Engineer: The target is a DUF504 domain-containing protein from a Candidatus Woesearchaeota archaeon: MIFIKDYLNKIRWDDRMKPEEYTLTYLDRNKEEKEVPYLEIKEIGDDYIRVEKDKNKGFVEIPMHRIRKIKKSGFIVWQRYGTKEI

The starting binder is a nanobody: QVQLVESGGGLVQAGGSLRLACIASGRISSRYYMAWFRQAPGKEREFVAAIGLRYGFTYYGESVKGRFTISRDNAKNTVYLQMNRLKPEDTAVYFCAATKYLPGGPPSASSYDFWGQGTQVTVSS

Backbone model:
Amino acid sequence: MIFIKDYLNKIRWDDRMKPEEYTLTYLDRNKEEKEVPYLEIKEIGDDYIRVEKDKNKGFVEIPMHRIRKIKKSGFIVWQRYGTKEI
Amino acid sequence: QVQLVESGGGLVQAGGSLRLACIASGRISSRYYMAWFRQAPGKEREFVAAIGLRYGFTYYGESVKGRFTISRDNAKNTVYLQMNRLKPEDTAVYFCAATKYLPGGPPSASSYDFWGQGTQVTVSS
Repeated sequence: MIFIKDYLNKIRWDDRMKPEEYTLTYLDRNKEEKEVPYLEIKEIGDDYIRVEKDKNKGFVEIPMHRIRKIKKSGFIVWQRYGTKEI
Repeated sequence: QVQLVESGGGLVQAGGSLRLACIASGRISSRYYMAWFRQAPGKEREFVAAIGLRYGFTYYGESVKGRFTISRDNAKNTVYLQMNRLKPEDTAVYFCAATKYLPGGPPSASSYDFWGQGTQVTVSS
């Protein structure tokens, strides 16, 4: 299984992958699923990502362990299976 | 068939700034990734920063994060490295590199197909 950070970086640096085709699903603090386009990620850190909160109004920081799925054109290409990423 | 020419190097006092430019020519396109590497005497090349030309994603080496900024001007096929708060340990020859494919990520020097000749940056104390 590829780690989430490595998958997110692969989308940025592999010419065969088109970032605009990808979305992420994460759990917010209320354990509700939220979906965000990959292109709204402004930073991939060691154990978090920052996504654009509002047009130039700041960012939401999402811990990587709360990212549940990555979809390519609506199809799941990465997901957690009941076990937290190490 | 991509040619890279670096410029902007020189001598600067510690705490100062320099702006490097890398002009690309030949079969360059927005699908390329460009990076800066540096090499001090007797050391291996060190990754400095990278930028994707199409989407503008950036990536920084830990030793320069927060001090250096990489940017691009696709109309001029040019990538810049703004180097602030320079330290003597930043002294090196700075090389521009380019490729279409980075499967191992930006820091892997072996992934880059095209290289410039380098420009010397010297930071005095």

Where do they meet?

Analyst: Around the target's helical Arg12, Trp13, Pro19, Glu20 and Leu39, and its loop residues Asp15 and Arg16. The nanobody, numbered sequentially, surrounds Trp13 with Tyr33, Phe57, Tyr59, Leu102 and Pro106. Its Arg31 forms a salt bridge with Asp15, and its Tyr101 hydrogen-bonds to Arg16. Nothing here is measured; all structures and binding effects are model predictions.

Engineer: Would Y55V with F57Y, both in CDR2, likely loosen the binder's hold?

Analyst: Yes, the predicted hold weakens. The binder's Tyr55 lies against the target's Pro19 and Glu20, hydrogen-bonding to the latter, while its Phe57 covers Arg12, Trp13, Pro19 and Leu39. Valine cannot make that bond, and tyrosine brings a hydroxyl to a largely nonpolar patch. Either could matter, but the variant has no reliable pose to inspect.

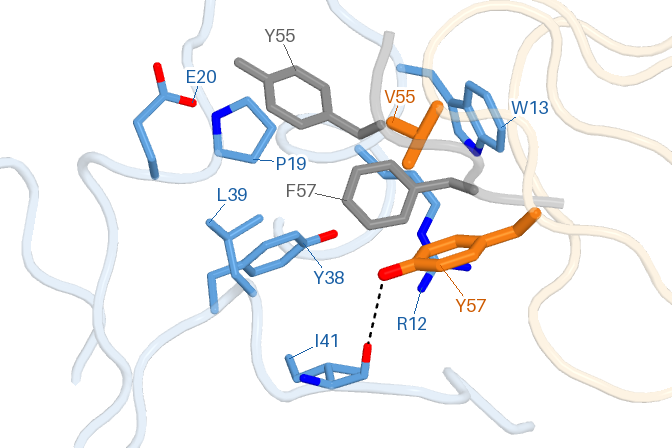
F57Y and Y55V near the target's Trp13, Pro19, Glu20 and Leu39, with old side chains gray, new ones orange and target residues blue. In every panel, a dashed line is a polar contact in that particular model; some don't hold up in repeat predictions, and the text doesn't count them.

Engineer: Does it attach better with Y33V in CDR1 and F57W?

Analyst: Yes, it is predicted to, and this becomes the baseline. Val33 keeps contact with the target's Trp13 but gives up tyrosine's packing and backbone hydrogen bond at Asp15. Trp57 keeps phenylalanine's partners and adds the target's Tyr38, while the binder's Tyr55 now rests on Leu39. The broader ring plausibly fills the patch better, though the mutations aren't separated.

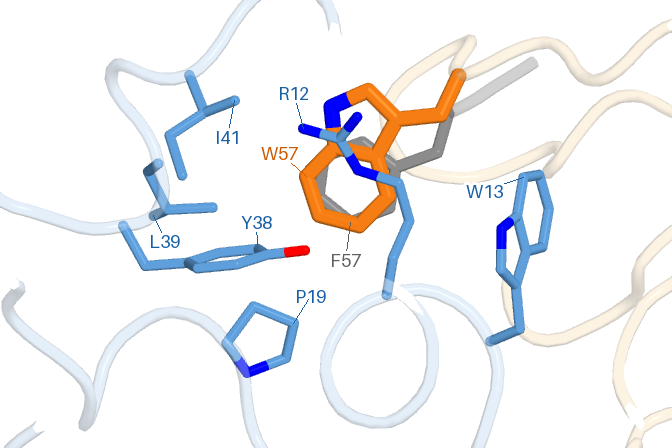
F57W beside the target's Arg12, Trp13, Pro19, Tyr38 and Leu39.

Engineer: Before I order P103R, in CDR3, does it hurt binding?

Analyst: No, predicted binding improves greatly, so it joins the baseline. Proline has no lasting target contact, whereas Arg103 lies against Asp15 and Arg16 and forms a salt bridge with Asp15. The binder's Leu102 also gains a backbone-to-backbone hydrogen bond with Asp15. These gains apparently outweigh the like charge of Arg16 and Tyr101's lost packing there.

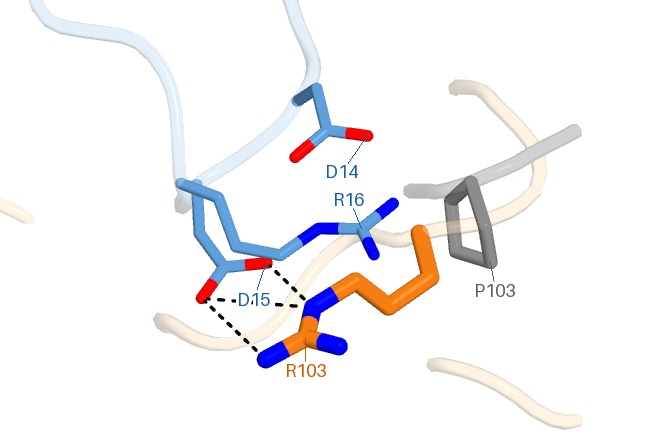
P103R beside the target's Asp14, Asp15 and Arg16.

Engineer: Would W57F with R103F compromise the hold?

Analyst: Yes, severely in the model. Phe57 no longer reaches the target's Tyr38, and Phe103 finds no stable partner. The salt bridge and Leu102's backbone bond to Asp15 both disappear. An uncharged ring cannot pair with aspartate, although either mutation may contribute.

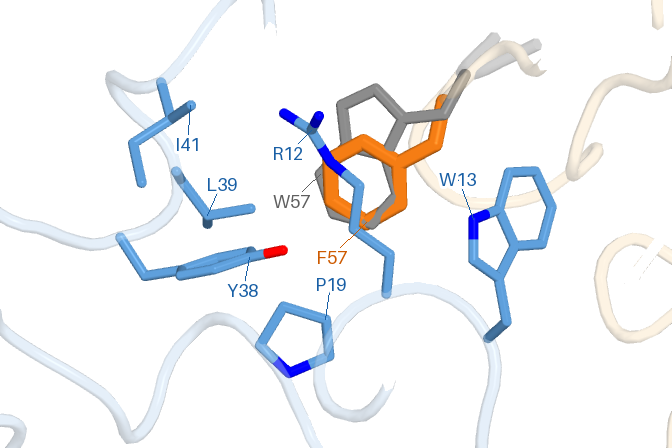
W57F beside the target's Arg12, Trp13, Tyr38 and Leu39.

Engineer: Is attachment better after I51T in CDR2 and R103Y?

Analyst: No, the prediction is far worse. The binder's Ile51 only grazes the target's Trp13, while Arg103 supplies the salt bridge to Asp15. Tyrosine lacks the charge for that, a plausible cause, but the model cannot place this variant with confidence.

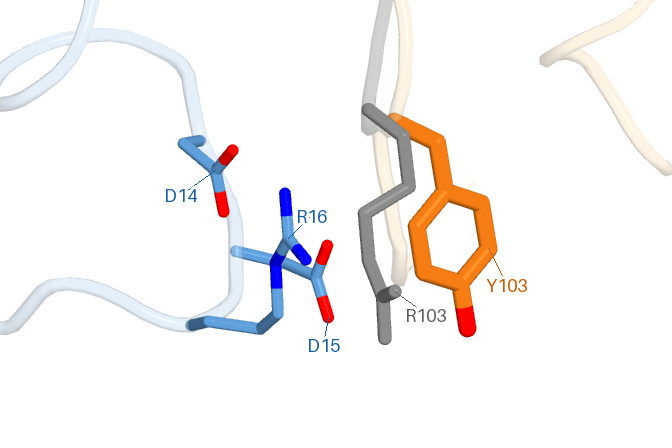
R103Y, overlaid on the earlier pose, near the target's Asp15 and Arg16.

Engineer: Does Y55I alone hurt binding?

Analyst: Yes, predicted binding suffers badly. The binder's Tyr55 rests on the target's Leu39, which isoleucine hardly reaches. Hydrophobicity alone seems insufficient here; the ring's reach and flat surface probably matter.

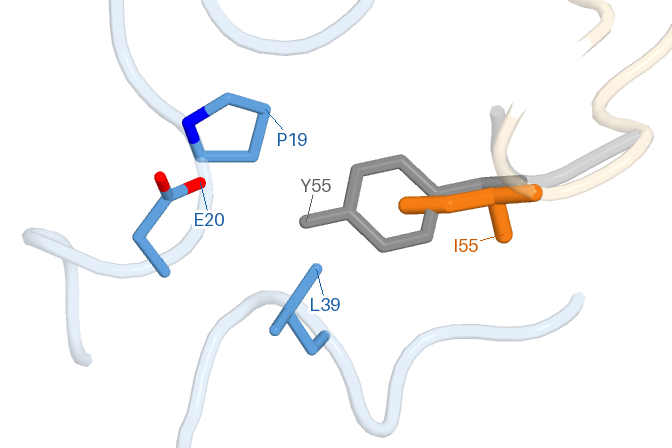
Y55I near the target's Pro19, Glu20 and Leu39.

Engineer: Would Y59W in CDR2 with L102I in CDR3 weaken the hold?

Analyst: Yes, it likely would. Trp59 keeps contact with the target's Trp13 and adds Asn9. However, Ile102 only brushes Trp13, Asp14 and Asp15, losing leucine's packing and backbone bond. Branching next to the backbone may suit this spot poorly, though Trp59 could share the blame.

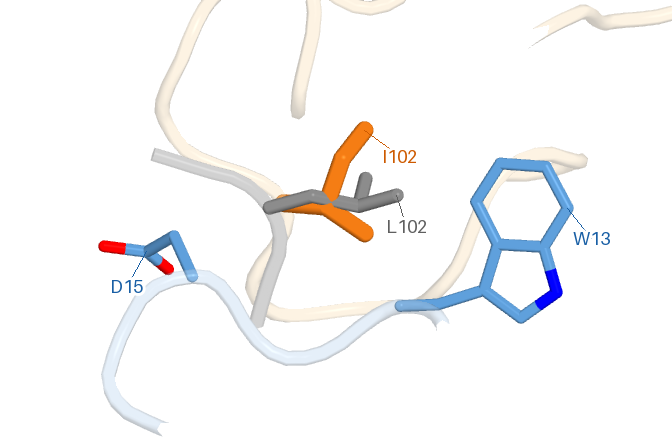
L102I beside the target's Trp13 and Asp15.

Engineer: Does R103K make it attach better?

Analyst: No, it is expected to attach less well. Lysine keeps the positive charge but makes no persistent target contact, and Leu102's backbone bond to Asp15 goes too. This single mutation suggests that arginine's longer reach and flat guanidinium group, which can donate several hydrogen bonds, matter beyond its charge.

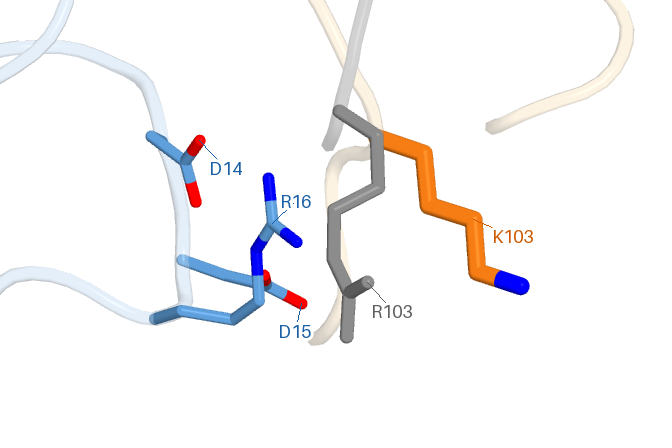
R103K near the target's Asp14, Asp15 and Arg16.

Engineer: If I order I51M, does binding suffer?

Analyst: No, it is essentially neutral in the model, and the baseline keeps isoleucine. Both side chains merely skim the target's Trp13, so exchanging one nonpolar residue for another probably changes little at the interface.

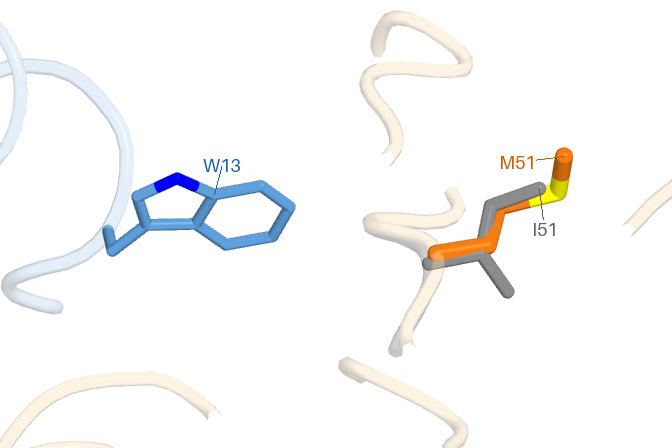
I51M near the target's Trp13.

Engineer: Would L102I with R103I compromise the hold?

Analyst: Yes, the computed loss is large. Ile102 does sit against the target's Trp13 this time, but lacks the backbone bond to Asp15. Ile103 has no consistent contact, so the salt bridge is gone as well. Nonpolar packing apparently cannot replace that polar pair.

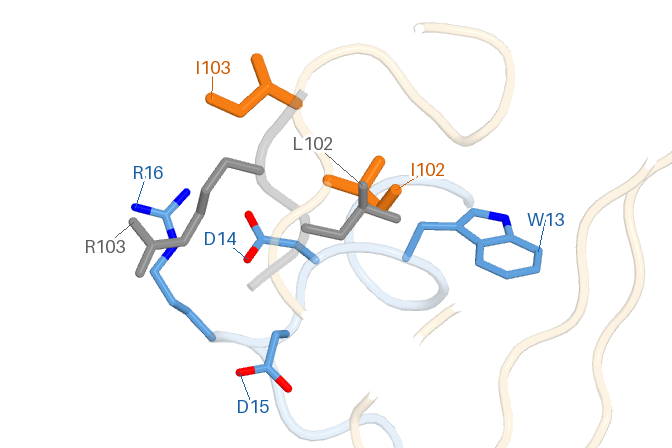
L102I and R103I near the target's Trp13, Asp15 and Arg16.

Engineer: Does it attach better with R54S in CDR2 and R103P?

Analyst: No, predicted attachment is much poorer, with no trustworthy pose. Restoring proline removes the side chain that pairs with the target's Asp15. Yet earlier designs dock with Pro103, so losing the binder's Arg54 may also count, although it only skirts the target's Glu20.

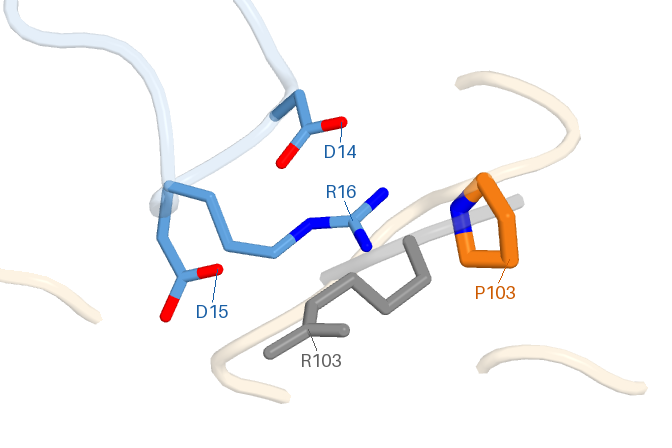
R103P near the target's Asp14, Asp15 and Arg16.

Engineer: Do I51W and L102N together hurt binding?

Analyst: Yes, the model has it weakening. Trp51, despite its bulk, remains marginal to the target's Trp13. The shorter, polar Asn102 loses leucine's packing on Trp13 and its backbone bond to Asp15. The binder's framework Glu62 also comes near the target's Asp46, a possible repulsion. No single cause is isolated.

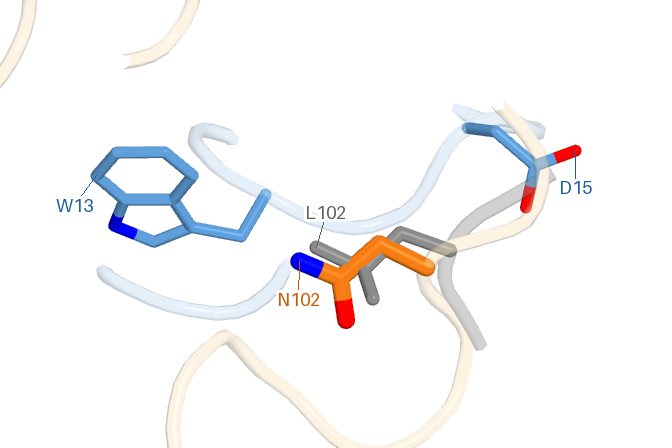
L102N beside the target's Trp13 and Asp15.

Engineer: Would G52A with W57L, both in CDR2, loosen the hold?

Analyst: Yes, the expected drop is steep, and the pose becomes uncertain. Leucine offers much less surface than Trp57 spreads across the target's Arg12, Trp13, Pro19, Tyr38 and Leu39. The binder's Gly52 sits at the edge of Trp13, where an added methyl might crowd the fit.

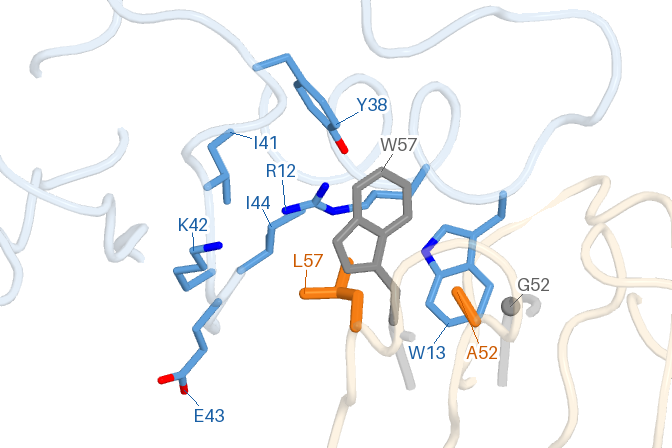
W57L and G52A with the target's Arg12, Trp13, Tyr38 and Ile41 through Ile44.

Engineer: Is attachment better after Y55N and L102W?

Analyst: No, it is predicted to be far weaker. Asparagine removes the ring resting on the target's Leu39, and tryptophan may be too bulky for leucine's place beside Trp13 and Asp15. Without a dependable pose, both explanations are tentative.

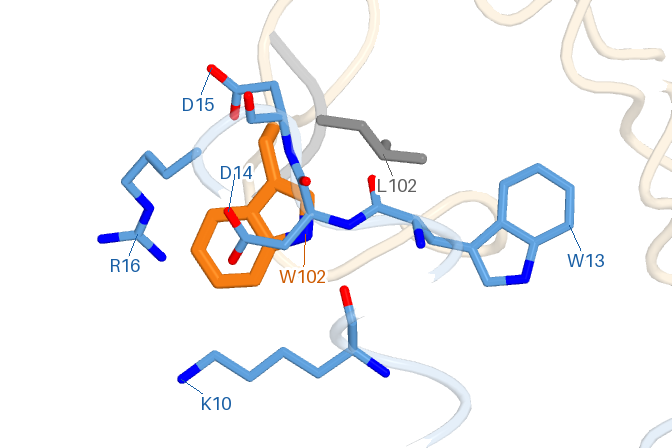
L102W, overlaid on the earlier pose, near the target's Lys10, Trp13 and Asp15.

Engineer: Before I order L102M with S111D, both in CDR3, do they hurt binding?

Analyst: No, they help in the prediction, and both enter the baseline. Met102 preserves the packing on the target's Trp13 and the backbone bond to Asp15. Neither Ser111 nor Asp111 holds a target contact. Flexible, unbranched methionine may fit more comfortably, but the contacts don't explain the gain or show which mutation earns it.

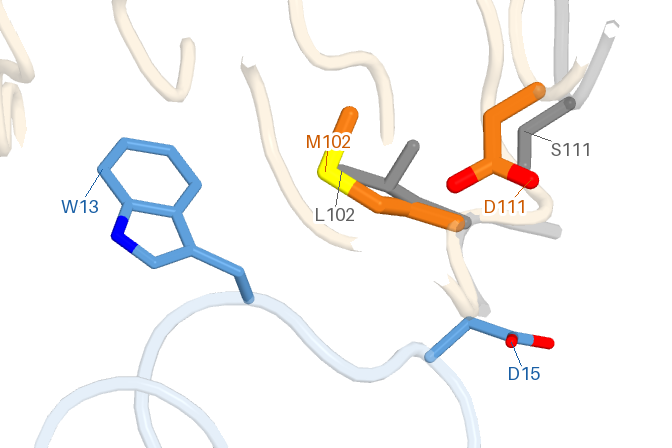
L102M and S111D, with the target's Trp13 and Asp15.

Engineer: Would Y59I with R103K compromise that hold?

Analyst: Yes, the modelled hold slackens. Ile59 still lies against the target's Trp13, but Lys103 again fails to engage Asp15 or Arg16. Since R103K alone is also unfavorable, the missing salt bridge is the likelier cause.

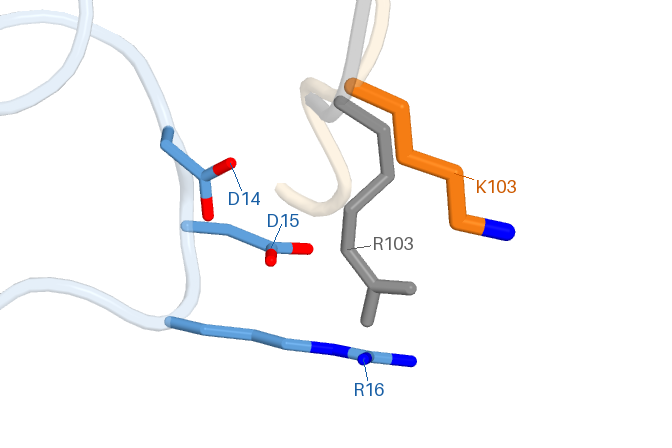
R103K beside the target's Asp15 and Arg16.

Engineer: Does it attach better with G52P and T58I in CDR2?

Analyst: No, predicted attachment falls sharply, and no convincing pose emerges. The binder's Gly52 and Thr58 each touch the target's Trp13 only lightly, so lost contacts explain little. Proline restricts the backbone and might distort the loop carrying Tyr55 and Trp57, but T58I may contribute too.

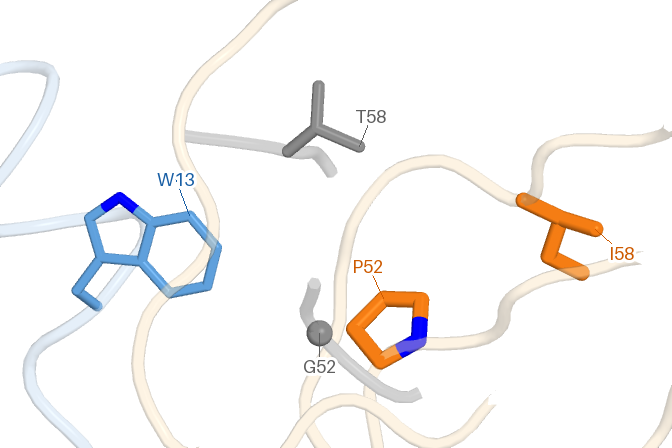
G52P and T58I near the target's Trp13.

Engineer: Does binding suffer with Y59D and, in CDR3, Y101I?

Analyst: Yes, heavily, according to the model. In the baseline, Tyr59 lies on the target's Trp13 and Tyr101 on its Asp15; both replacements keep only glancing contact. Smaller side chains probably leave gaps, and aspartate is a poor partner for tryptophan's face. Their separate costs are unknown.

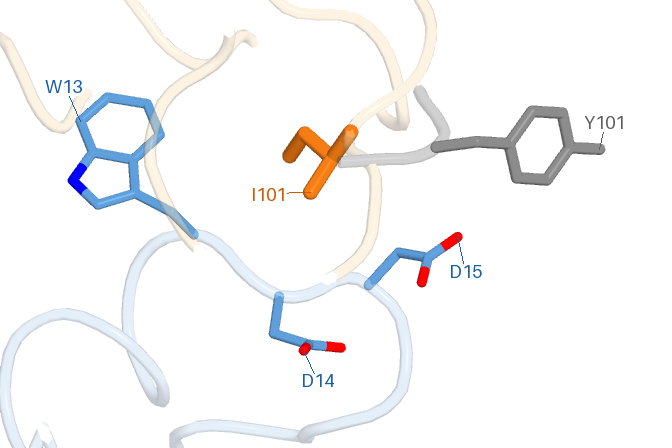
Y101I near the target's Trp13, Asp14 and Asp15.

Engineer: Would W57F with R103F weaken the hold on the current baseline?

Analyst: Yes, the predicted loss is again large. Phe57 keeps the target's Tyr38 this time but loses Leu39, and Phe103 leaves Asp15 and Arg16 unengaged. The binder's Tyr101 also comes off Asp15. Its Tyr55 regains Pro19 and the hydrogen bond to Glu20, apparently too little to compensate.

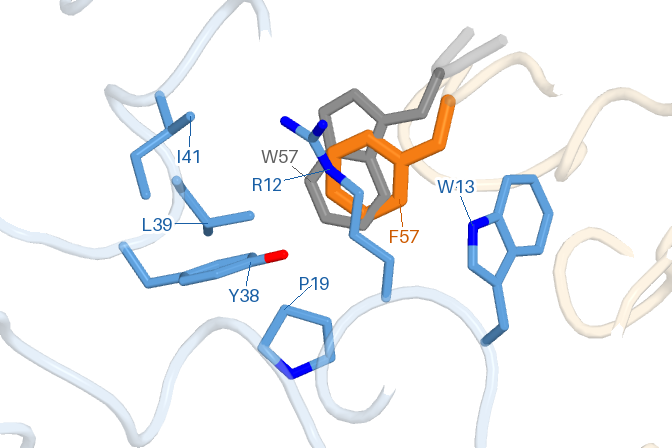
W57F beside the target's Arg12, Pro19, Tyr38 and Leu39.

Engineer: Which design comes out best overall?

Analyst: The one carrying Y33V, F57W, L102M, P103R and S111D. It is predicted to bind far better than the start, with a confidently modelled interface.

Its sequence is: QVQLVESGGGLVQAGGSLRLACIASGRISSRYVMAWFRQAPGKEREFVAAIGLRYGWTYYGESVKGRFTISRDNAKNTVYLQMNRLKPEDTAVYFCAATKYMRGGPPSASDYDFWGQGTQVTVSS

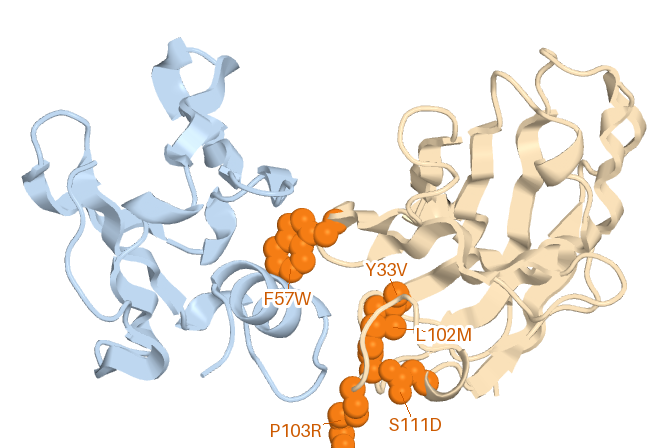
The final complex, with the target pale blue, the binder pale orange and side chains that differ from the start as orange spheres.

Engineer: What does this target want from a binder?

Analyst: The predictions favor nonpolar packing around the target's Trp13, supplied by the binder's Val33, Trp57, Tyr59, Met102 and Pro106. They favor a broad ring at 57, reaching from Arg12 to Tyr38 and Leu39, and tyrosine at 55 against Leu39. At the target's Asp15, they favor arginine at 103 for the salt bridge, with Tyr101 alongside and methionine or leucine at 102 making the backbone hydrogen bond.

Avoid replacing Arg103, even with lysine, or trading Tyr55 for isoleucine; single mutations support both warnings. Paired mutations, which are less conclusive, argue against smaller residues at 57 or 101, aspartate at 59, replacing Gly52, and isoleucine, asparagine or tryptophan at 102. Position 51 tolerates methionine with no predicted benefit.